Q: The target is a cupin domain-containing protein from Roseibium.

Target sequence: MKLSDLLVDPAKLGSFSPPRHAKTLNHRLWPRHENPSDIEVIHGFLGHGGGADPHFHAVSDQMVYMLSGELKIFGIEDSVVMHPGQFIFIPKGLEHRVEVVSHAGANIIVMYMPRLSEADILPAKNLQAAEF

Starting antibody Fv, heavy (HC) and light (LC) chains each numbered sequentially: VH: EVKLVESGEGLVKPGGSLKLSCAASGFTFSEYIMSWVRQTPEKRLDWVAYIYLSNSATYYADTVKGRFTISRDNARNTLYLQMSSLKSEDTAMYYCTRIGVLNNAFTMDVWGTGTTVTVSS VL: DIVMTQSQKFMSTSVGDRVSVTCKASQNVGRQFAWYQQKSGQSPKVVIYSISSRHSGVPDRFTGSGSGTDFTLTISNVQSEDLAEYFCHQTDSFPWTFGGGTKLEIK

Structure prediction before any mutation:
């Protein structure tokens, strides 16, 4: 198997923008074609003024690795700003929303286990409904 | 017994409107994602719309976007499909479906009996 | 849109045979894949979900297999009550899409 057959060129891939996201351009890096995999790896760009509405995933866990720019991720109890080289694990069921902080936009690697269905982008319930 | 029953069948002219209802029983309706699917006279199945647990989150097939509205009344255990600007290609049997998340997959695990919509001059 | 292709519209079989219905997705749909059975005059019902999981009440002669793009429903020891139309379906991406159906008939 040649390494050149395994190398992924995003320019040759279709792009997508997930539901409830704004100013996003994603390329699925893995899996390709019919390759079996329980993990999905995406390169994502979020433009200035973009982000993700409050949501959660009932099925898939999510991981984010920050490549460039800055993102602010909000949860129920706190928020964090991700800087390049930082990593976050967002387990299924955890409500979050995302804002781009940097003016030039942000580049990230997003991973899902298992592969994310668009139907698994579920609107968050407010914190008051959960009462703790 | 888990049960979905559609109603509101009709014959309408192009450009007309019709509202379908789906009565749910035998399960806690407010806890389930719901959907509409239609079957054309040629027997093709077309997904129409998806609604989360409340009216706050909906998704539509491109062919009905802007013309159809899915909604739910959790107090009455009823799902709705408001159809407007109807076209001849909307002629179909319309099914209400319940969506279960089964072994990590979104699945239409209960189907209604169907109701017929006919759009013709 | 993800196109789900069932290349055979009709399949003839005999009671007791083994038959396989195939479905191909135009792109990877992960495990967001199900098989539906529709008998004449009835609503569809799910028989296999998540590629290979049997729905409640479905006999173990029904098996599902596949990967993210190529899927197979196999019916071993076909019975007369298995004669129906079978549709594949993906729930990975909107719009959710069905295959064109495969009608299983006895000769």
């Amino acid at each position: 198997m040649k390494l050149s057959d395994l190398l992924v060129d995003p320019a040759k891939l279709g792009s997508f923008s997930p539901p409830r996201h704004a100013k996003t351009l994603n390329h699925r890096l893995w899996p390709r074609h019919e390759n079996p995999s329980d993990i999905e790896v995406i390169h994502g760009f979020l433009g200035h003024g973009g982000g993700a509405d409050p949501h959660f995933h009932a099925v898939s866990d999510q991981m984010v690795y920050m490549l460039s720019g800055e993102l602010k991720i909000f949860g129920i109890e706190d928020s964090v700003v991700m800087h390049p080289g930082q990593f976050i694990f967002i387990p299924k069921g955890l409500e979050h929303r995302v804002e781009v902080v940097s003016h030039a936009g942000a580049n990230i690697i997003v991973m899902y286990m298992p592969r994310l269905s668009e139907a698994d982008i579920l609107p968050a319930k407010n914190l008051q409904a959960a009462e703790f | 017994e888990v049960k979905l029953v559609e109603s509101g069948e009709g014959l309408v002219k192009p450009g007309g409107s019709l509202k379908l209802s789906c009565a749910a029983s035998g399960f806690t309706f407010s806890e389930y994602i719901m959907s509409w699917v239609r079957q054309t006279p040629e027997k093709r199945l077309d997904w129409v719309a998806y609604i989360y647990l409340s009216n706050s989150a909906t998704y539509y097939a491109d062919t009905v976007k802007g013309r159809f509205t899915i909604s739910r009344d959790n107090a009455r255990n009823t799902l709705y499909l408001q159809m407007s600007s109807l076209k001849s290609e909307d002629t179909a049997m319309y099914y209400c479906t319940r969506i279960g998340v089964l072994n990590n997959a979104f699945t239409m695990d209960v189907w209604g009996t169907g109701t017929t919509v006919t759009v013709s001059s | 849109d993800i196109v789900m292709t069932q290349s055979q519209k009709f399949m003839s079989t005999s009671v007791g045979d083994r038959v396989s219905v195939t479905c191909k997705a135009s792109q990877n749909v992960g495990r967001q894949f199900a098989w539906y059975q529709q008998k004449s005059g009835q609503s569809p019902k799910v028989v296999i979900y998540s590629i290979s999981s049997r729905h409640s009440g479905v006999p173990d002669r029904f098996t599902g297999s596949g990967s993210g793009t190529d899927f197979t429903l196999t019916i071993s020891n076909v019975q007369s009550e298995d004669l129906a139309e079978y549709f594949c379906h993906q729930t990975d991406s909107f719009p959710w899409t069905f295959g064109g159906g495969t009608k299983l008939e006895i000769k």

All structures and binding effects here come from computation, not measurement.

How does HC Y52→W / LC N28→W / LC D92→K fare?

A: It ranks lower than the starting design, which stays the baseline. Originally, HC Y52 in CDR-H2 packs against target F56, L122 and P123, while LC N28 (CDR-L1) hydrogen-bonds to target R115 and LC D92 (CDR-L3) forms a salt bridge with it. The variant has no reliable pose. Lysine may repel that arginine, but its effect cannot be separated from that of the tryptophans.

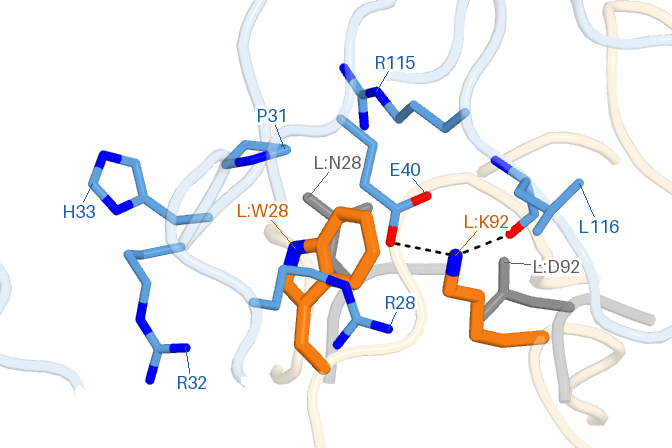
LC D92→K and N28→W near target R32, H33 and R115, with old side chains gray, new ones orange and target residues blue. In every panel, a dashed line is a polar contact in that particular model; some don't hold up in repeat predictions, and the text doesn't count them.

Q: What about HC Y50→I, in CDR-H2?

A: The calculation favors it, and it becomes the baseline. The tyrosine packs on target A119 and hydrogen-bonds to its backbone, whereas isoleucine makes no lasting contact. HC Y52 takes over both roles and leaves target F56, so removing one ring may let its neighbor sit better.

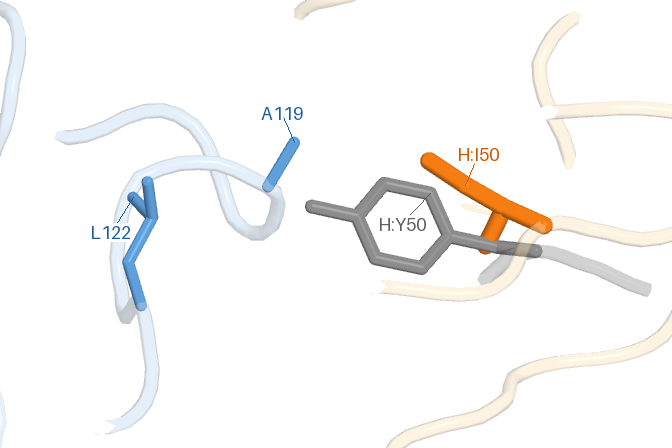
HC Y50→I with target A119 and L122.

Q: And HC L53→W, in the same loop?

A: It ranks far higher and is carried forward. Leucine reaches only target K125. Tryptophan also packs against target F56, L122 and P123 and hydrogen-bonds to the P123 backbone. A broad ring with an NH donor seems well suited to this largely nonpolar patch, even though LC D92 loses a salt bridge to target R32.

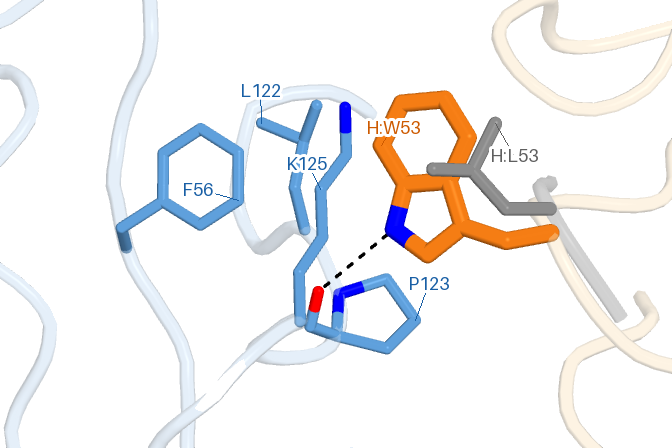
HC L53→W with target F56, L122, P123 and K125.

Q: What does HC I33→L / HC Y52→F / LC D92→F do?

A: This variant is much less likely to bind, by the model. HC L33 in CDR-H1 packs on target L122, which isoleucine only grazes. However, HC F52 lacks the hydroxyl for the bond to target A119, and LC F92 replaces the salt bridge to target R115 with packing. Either polar loss could be responsible.

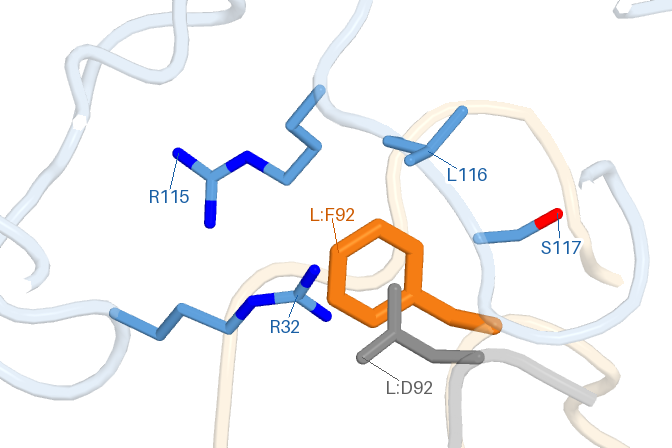
LC D92→F with target R32, R115, L116 and S117.

Q: How about HC S54→D / LC H55→Y / LC W96→F?

A: It ranks about level, so the baseline stands. HC 54 (CDR-H2) and LC 55 (CDR-L2) have no stable target contact before or after. In CDR-L3, LC F96 packs on target A119 as tryptophan does, suggesting that a smaller ring can serve. LC D92 and S93 gain polar contacts to target R32, without evident benefit.

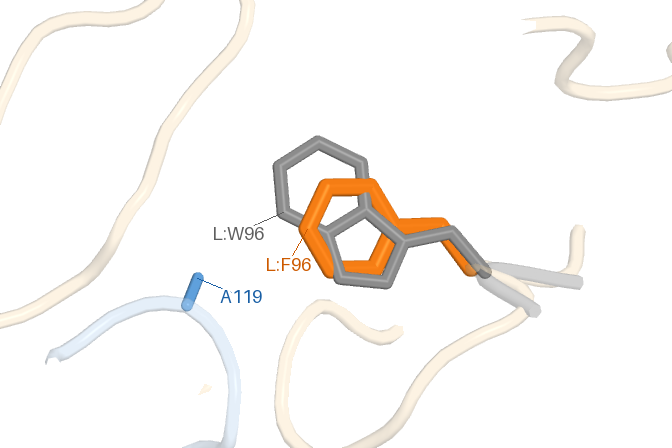
LC W96→F with target A119.

Q: What happens with HC V101→P, in CDR-H3?

A: It underperforms in silico. Valine brushes target A58 and V59, and proline loses that touch. So light a contact hardly explains the drop, though proline's constrained backbone might unsettle the loop.

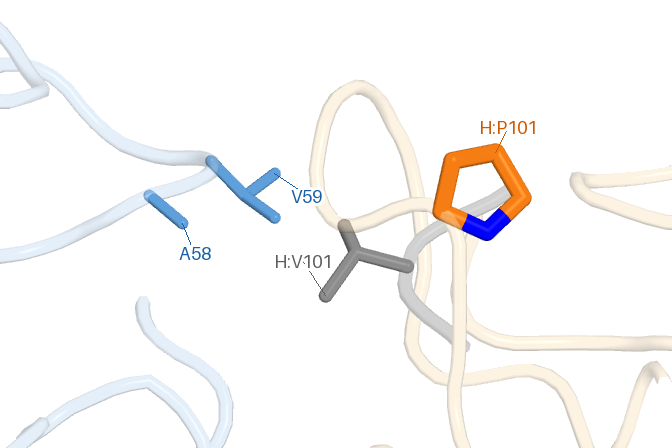
HC V101→P with target A58 and V59.

Q: And HC W53→T / HC Y59→L / HC N104→M?

A: The calculation strongly disfavors it, and no dependable pose emerges. In the baseline, HC Y59 (CDR-H2) rests on target P19 and HC N104 (CDR-H3) on target V59. Threonine is probably too small to cover the patch under HC W53, but the other substitutions may contribute.

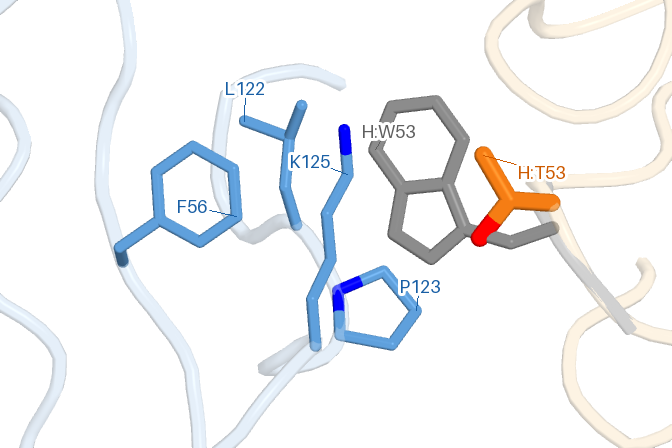
HC W53→T, overlaid on the baseline pose, with target F56, L122, P123 and K125.

Q: Does LC Q27→M, in CDR-L1, make a difference?

A: The ranking is essentially unchanged, and it is not kept. Glutamine has no persistent contact, while methionine packs on target H33. Framework residue LC T69 also loses target E34, but that contact comes and goes regardless of outcome.

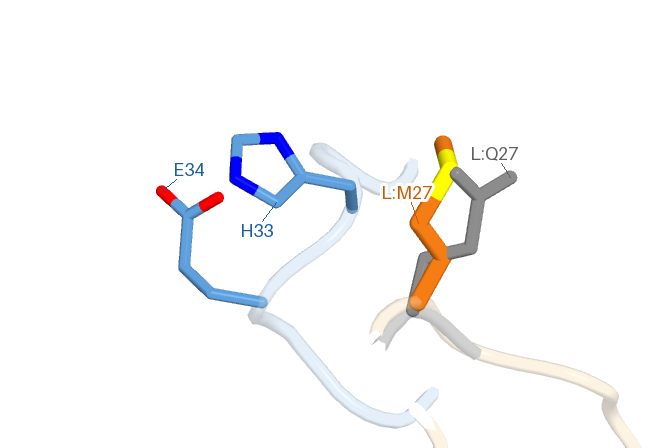
LC Q27→M with target H33 and E34.

Q: What of HC Y52→R / HC Y59→F / HC V101→M?

A: It ranks far lower, with no trustworthy pose. Arginine puts a flexible, charged chain where HC Y52 lies against target L122 and P123, plausibly a poor match. The changes beside target P19 (HC 59) and target A58 and V59 (HC 101) cannot be judged separately.

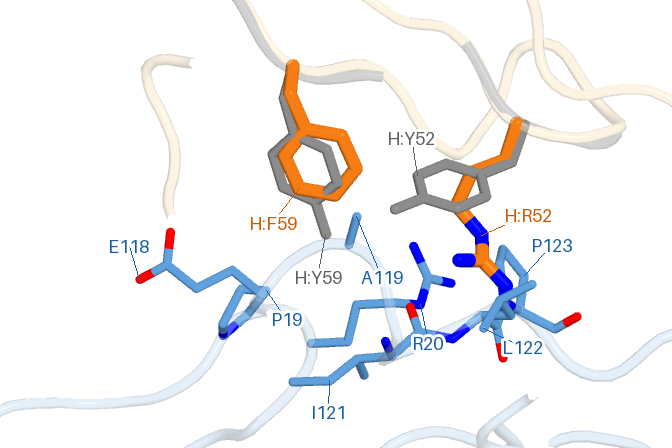
HC Y52→R and Y59→F, overlaid on the baseline pose, with target P19, R20, A119, L122 and P123.

Q: How does HC W53→T / HC F106→Y / LC D92→W compare?

A: It underperforms badly in silico and cannot be placed with confidence. It removes the HC W53 ring and the LC D92 charge that pairs with target R115. It also adds a hydroxyl to HC F106, the CDR-H3 residue packed against target V59, A119 and D120. Any of these could matter.

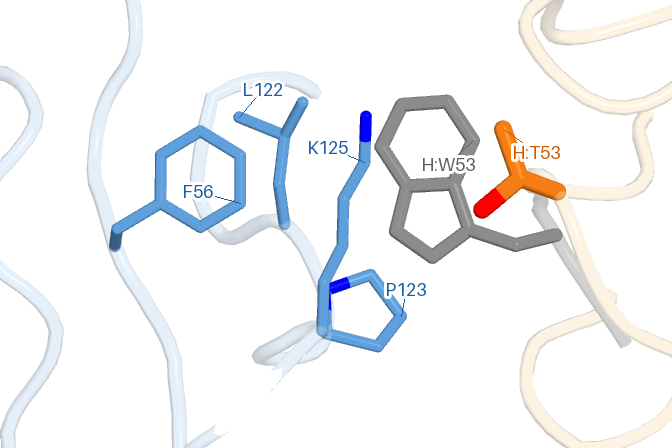
HC W53→T, overlaid on the baseline pose, with target F56, L122, P123 and K125.

Q: What about HC F106→W alone?

A: By the model, it is far less likely to bind. Tryptophan keeps target A119 and D120 but trades V59 for L122. The larger ring may not fit the same niche, and new LC contacts with target R32 and S37 do not compensate.

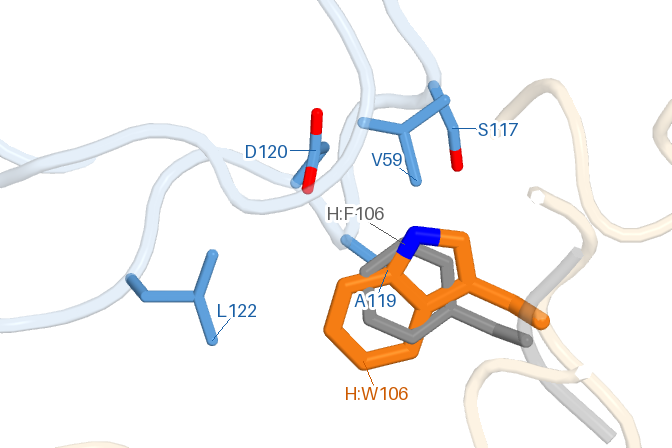
HC F106→W with target V59, S117, A119, D120 and L122.

Q: And HC F106→N?

A: This ranks far lower too, and its pose is uncertain. Small, polar asparagine presumably cannot reproduce the ring's packing on target V59 and A119. Together with the tryptophan result, this suggests a site selective for both size and nonpolar character.

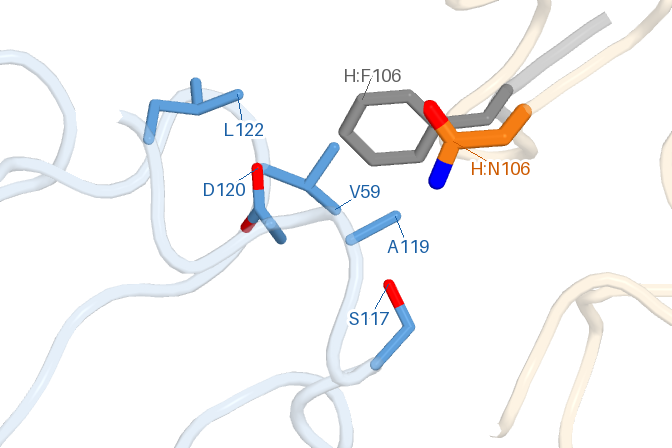
HC F106→N with target V59, S117, A119, D120 and L122.

Q: What does HC S54→D do by itself?

A: The calculation shows no real preference, and the baseline stays. Neither serine nor aspartate holds a contact with the target, so the added charge has no partner in this pose.

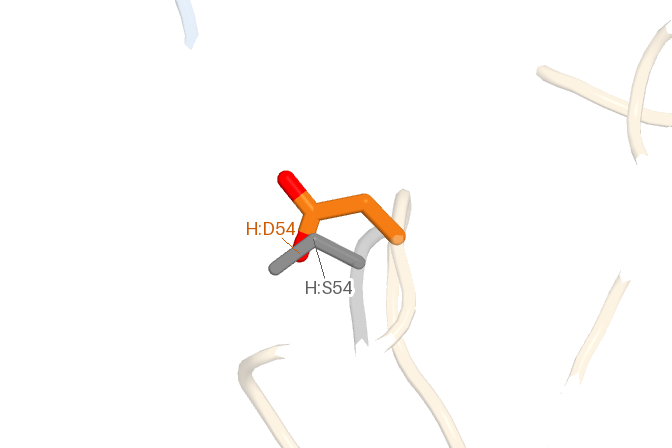
HC S54→D, with no target residue near enough to draw.

Q: How does HC S54→D / HC Y59→P / LC Q27→M fare?

A: It outperforms the baseline in silico and replaces it. HC P59 gives up tyrosine's packing on target P19. HC D54 now forms a salt bridge with target R20 and packs on P123, while LC M27 lies against target R32. HC S56 and N104 gain hydrogen bonds to target R20 and K92, respectively. LC D92 regains its salt bridge to target R32 but loses a backbone bond to S117.

The aspartate and methionine each make little difference alone, so proline may help HC D54 reach the arginine. Proline is never tested by itself, however, and the credit belongs to the combination.

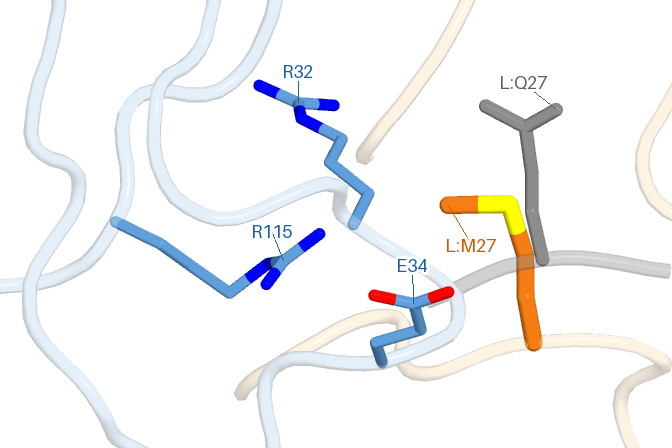
LC Q27→M with target R32, E34 and R115.

Q: What follows from HC W53→A?

A: It is strongly disfavored by the calculation. Alanine loses the packing on target F56, L122, P123 and K125, along with the backbone hydrogen bond. No other residue is substituted, which supports the tryptophan's role as an anchor.

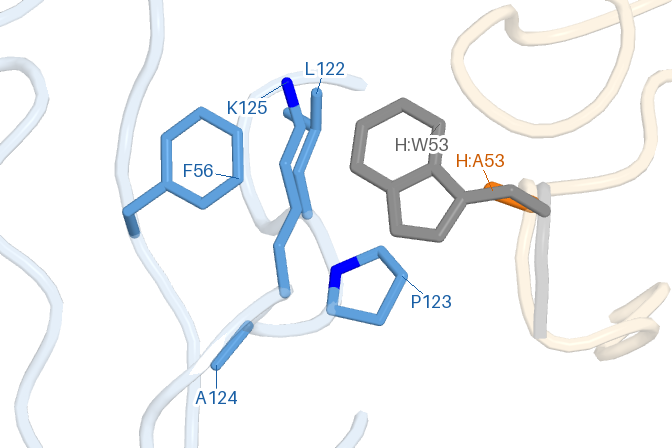
HC W53→A with target F56, L122, P123 and K125.

Q: And HC E31→K / HC D54→S / LC M27→Q?

A: It ranks far lower. The pose shifts, and the reversions remove the HC 54 salt bridge to target R20 and the LC 27 packing on target R32. The hydrogen bonds from HC S56 and N104 also vanish. In CDR-H1, HC E31 only skims target K125, and lysine there makes no stable contact, perhaps through repulsion. The charge reversal prevents blaming the reversions alone.

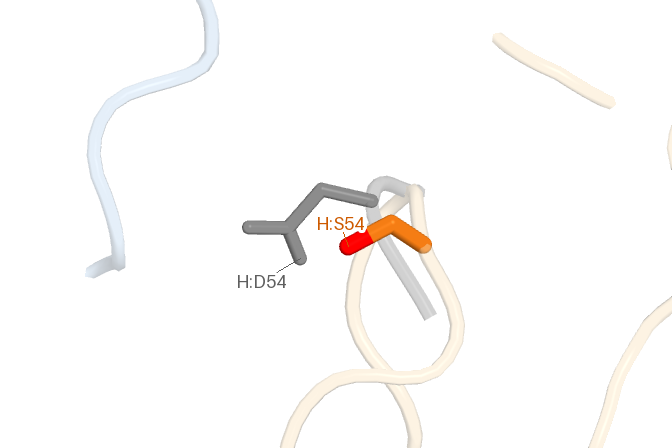
HC D54→S, with the old binder overlaid on the new pose and no target residue near enough to draw.

Q: What about HC I99→T / LC D92→Y / LC F94→L?

A: The model makes it less likely to bind. HC 99 in CDR-H3 stays clear of the target either way. LC Y92 packs broadly and hydrogen-bonds to target E40 and R115, but forfeits the salt bridges to R32 and R115. LC L94 in CDR-L3 keeps target E118 and loses A119. The added packing may be a poor exchange for charge pairing, though no substitution is isolated.

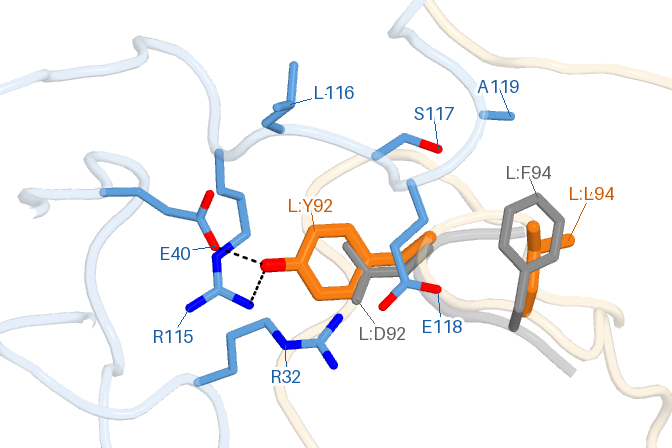
LC D92→Y and F94→L with target R32, E40, R115, E118 and A119.

Q: Which design comes out best overall?

A: The one carrying HC Y50→I / HC L53→W / HC S54→D / HC Y59→P / LC Q27→M. It ranks far higher than the start, and its interface is predicted with confidence.

Its sequence: VH: EVKLVESGEGLVKPGGSLKLSCAASGFTFSEYIMSWVRQTPEKRLDWVAIIYWDNSATPYADTVKGRFTISRDNARNTLYLQMSSLKSEDTAMYYCTRIGVLNNAFTMDVWGTGTTVTVSS VL: DIVMTQSQKFMSTSVGDRVSVTCKASMNVGRQFAWYQQKSGQSPKVVIYSISSRHSGVPDRFTGSGSGTDFTLTISNVQSEDLAEYFCHQTDSFPWTFGGGTKLEIK

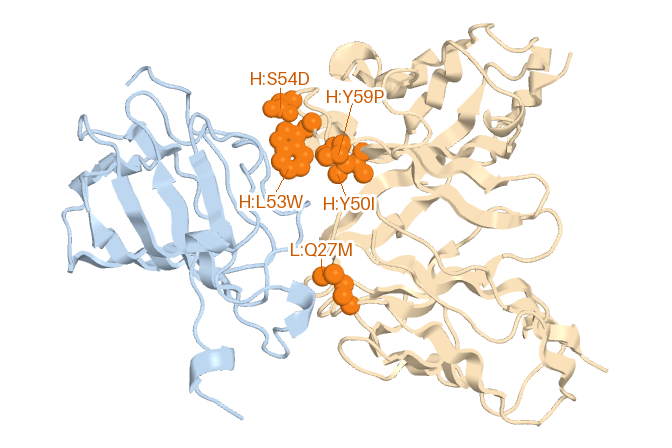
The final complex, target pale blue and binder pale orange, with side chains that differ from the start as orange spheres.

Q: What does this target want from a binder?

A: The predictions favor aromatic packing on and around the target loop from R115 to K125. The clearest preferences are tryptophan at HC 53, against target F56, L122 and P123, and phenylalanine at HC 106, against target V59 and A119. Isoleucine is preferred to tyrosine at HC 50, with HC Y52 bonding to the target A119 backbone. LC F94 and W96 also cover that alanine.

Around this core, the calculation favors acids facing target arginines: LC D92 for R32 and R115, and HC D54 for R20 when accompanied by HC P59 and LC M27. Every variant replacing LC D92 or HC Y52 ranks lower, although each includes other substitutions.

The predictions argue against small residues at HC 53, tryptophan or asparagine at HC 106, and proline at HC 101. Extra contacts alone do not reliably improve predicted binding.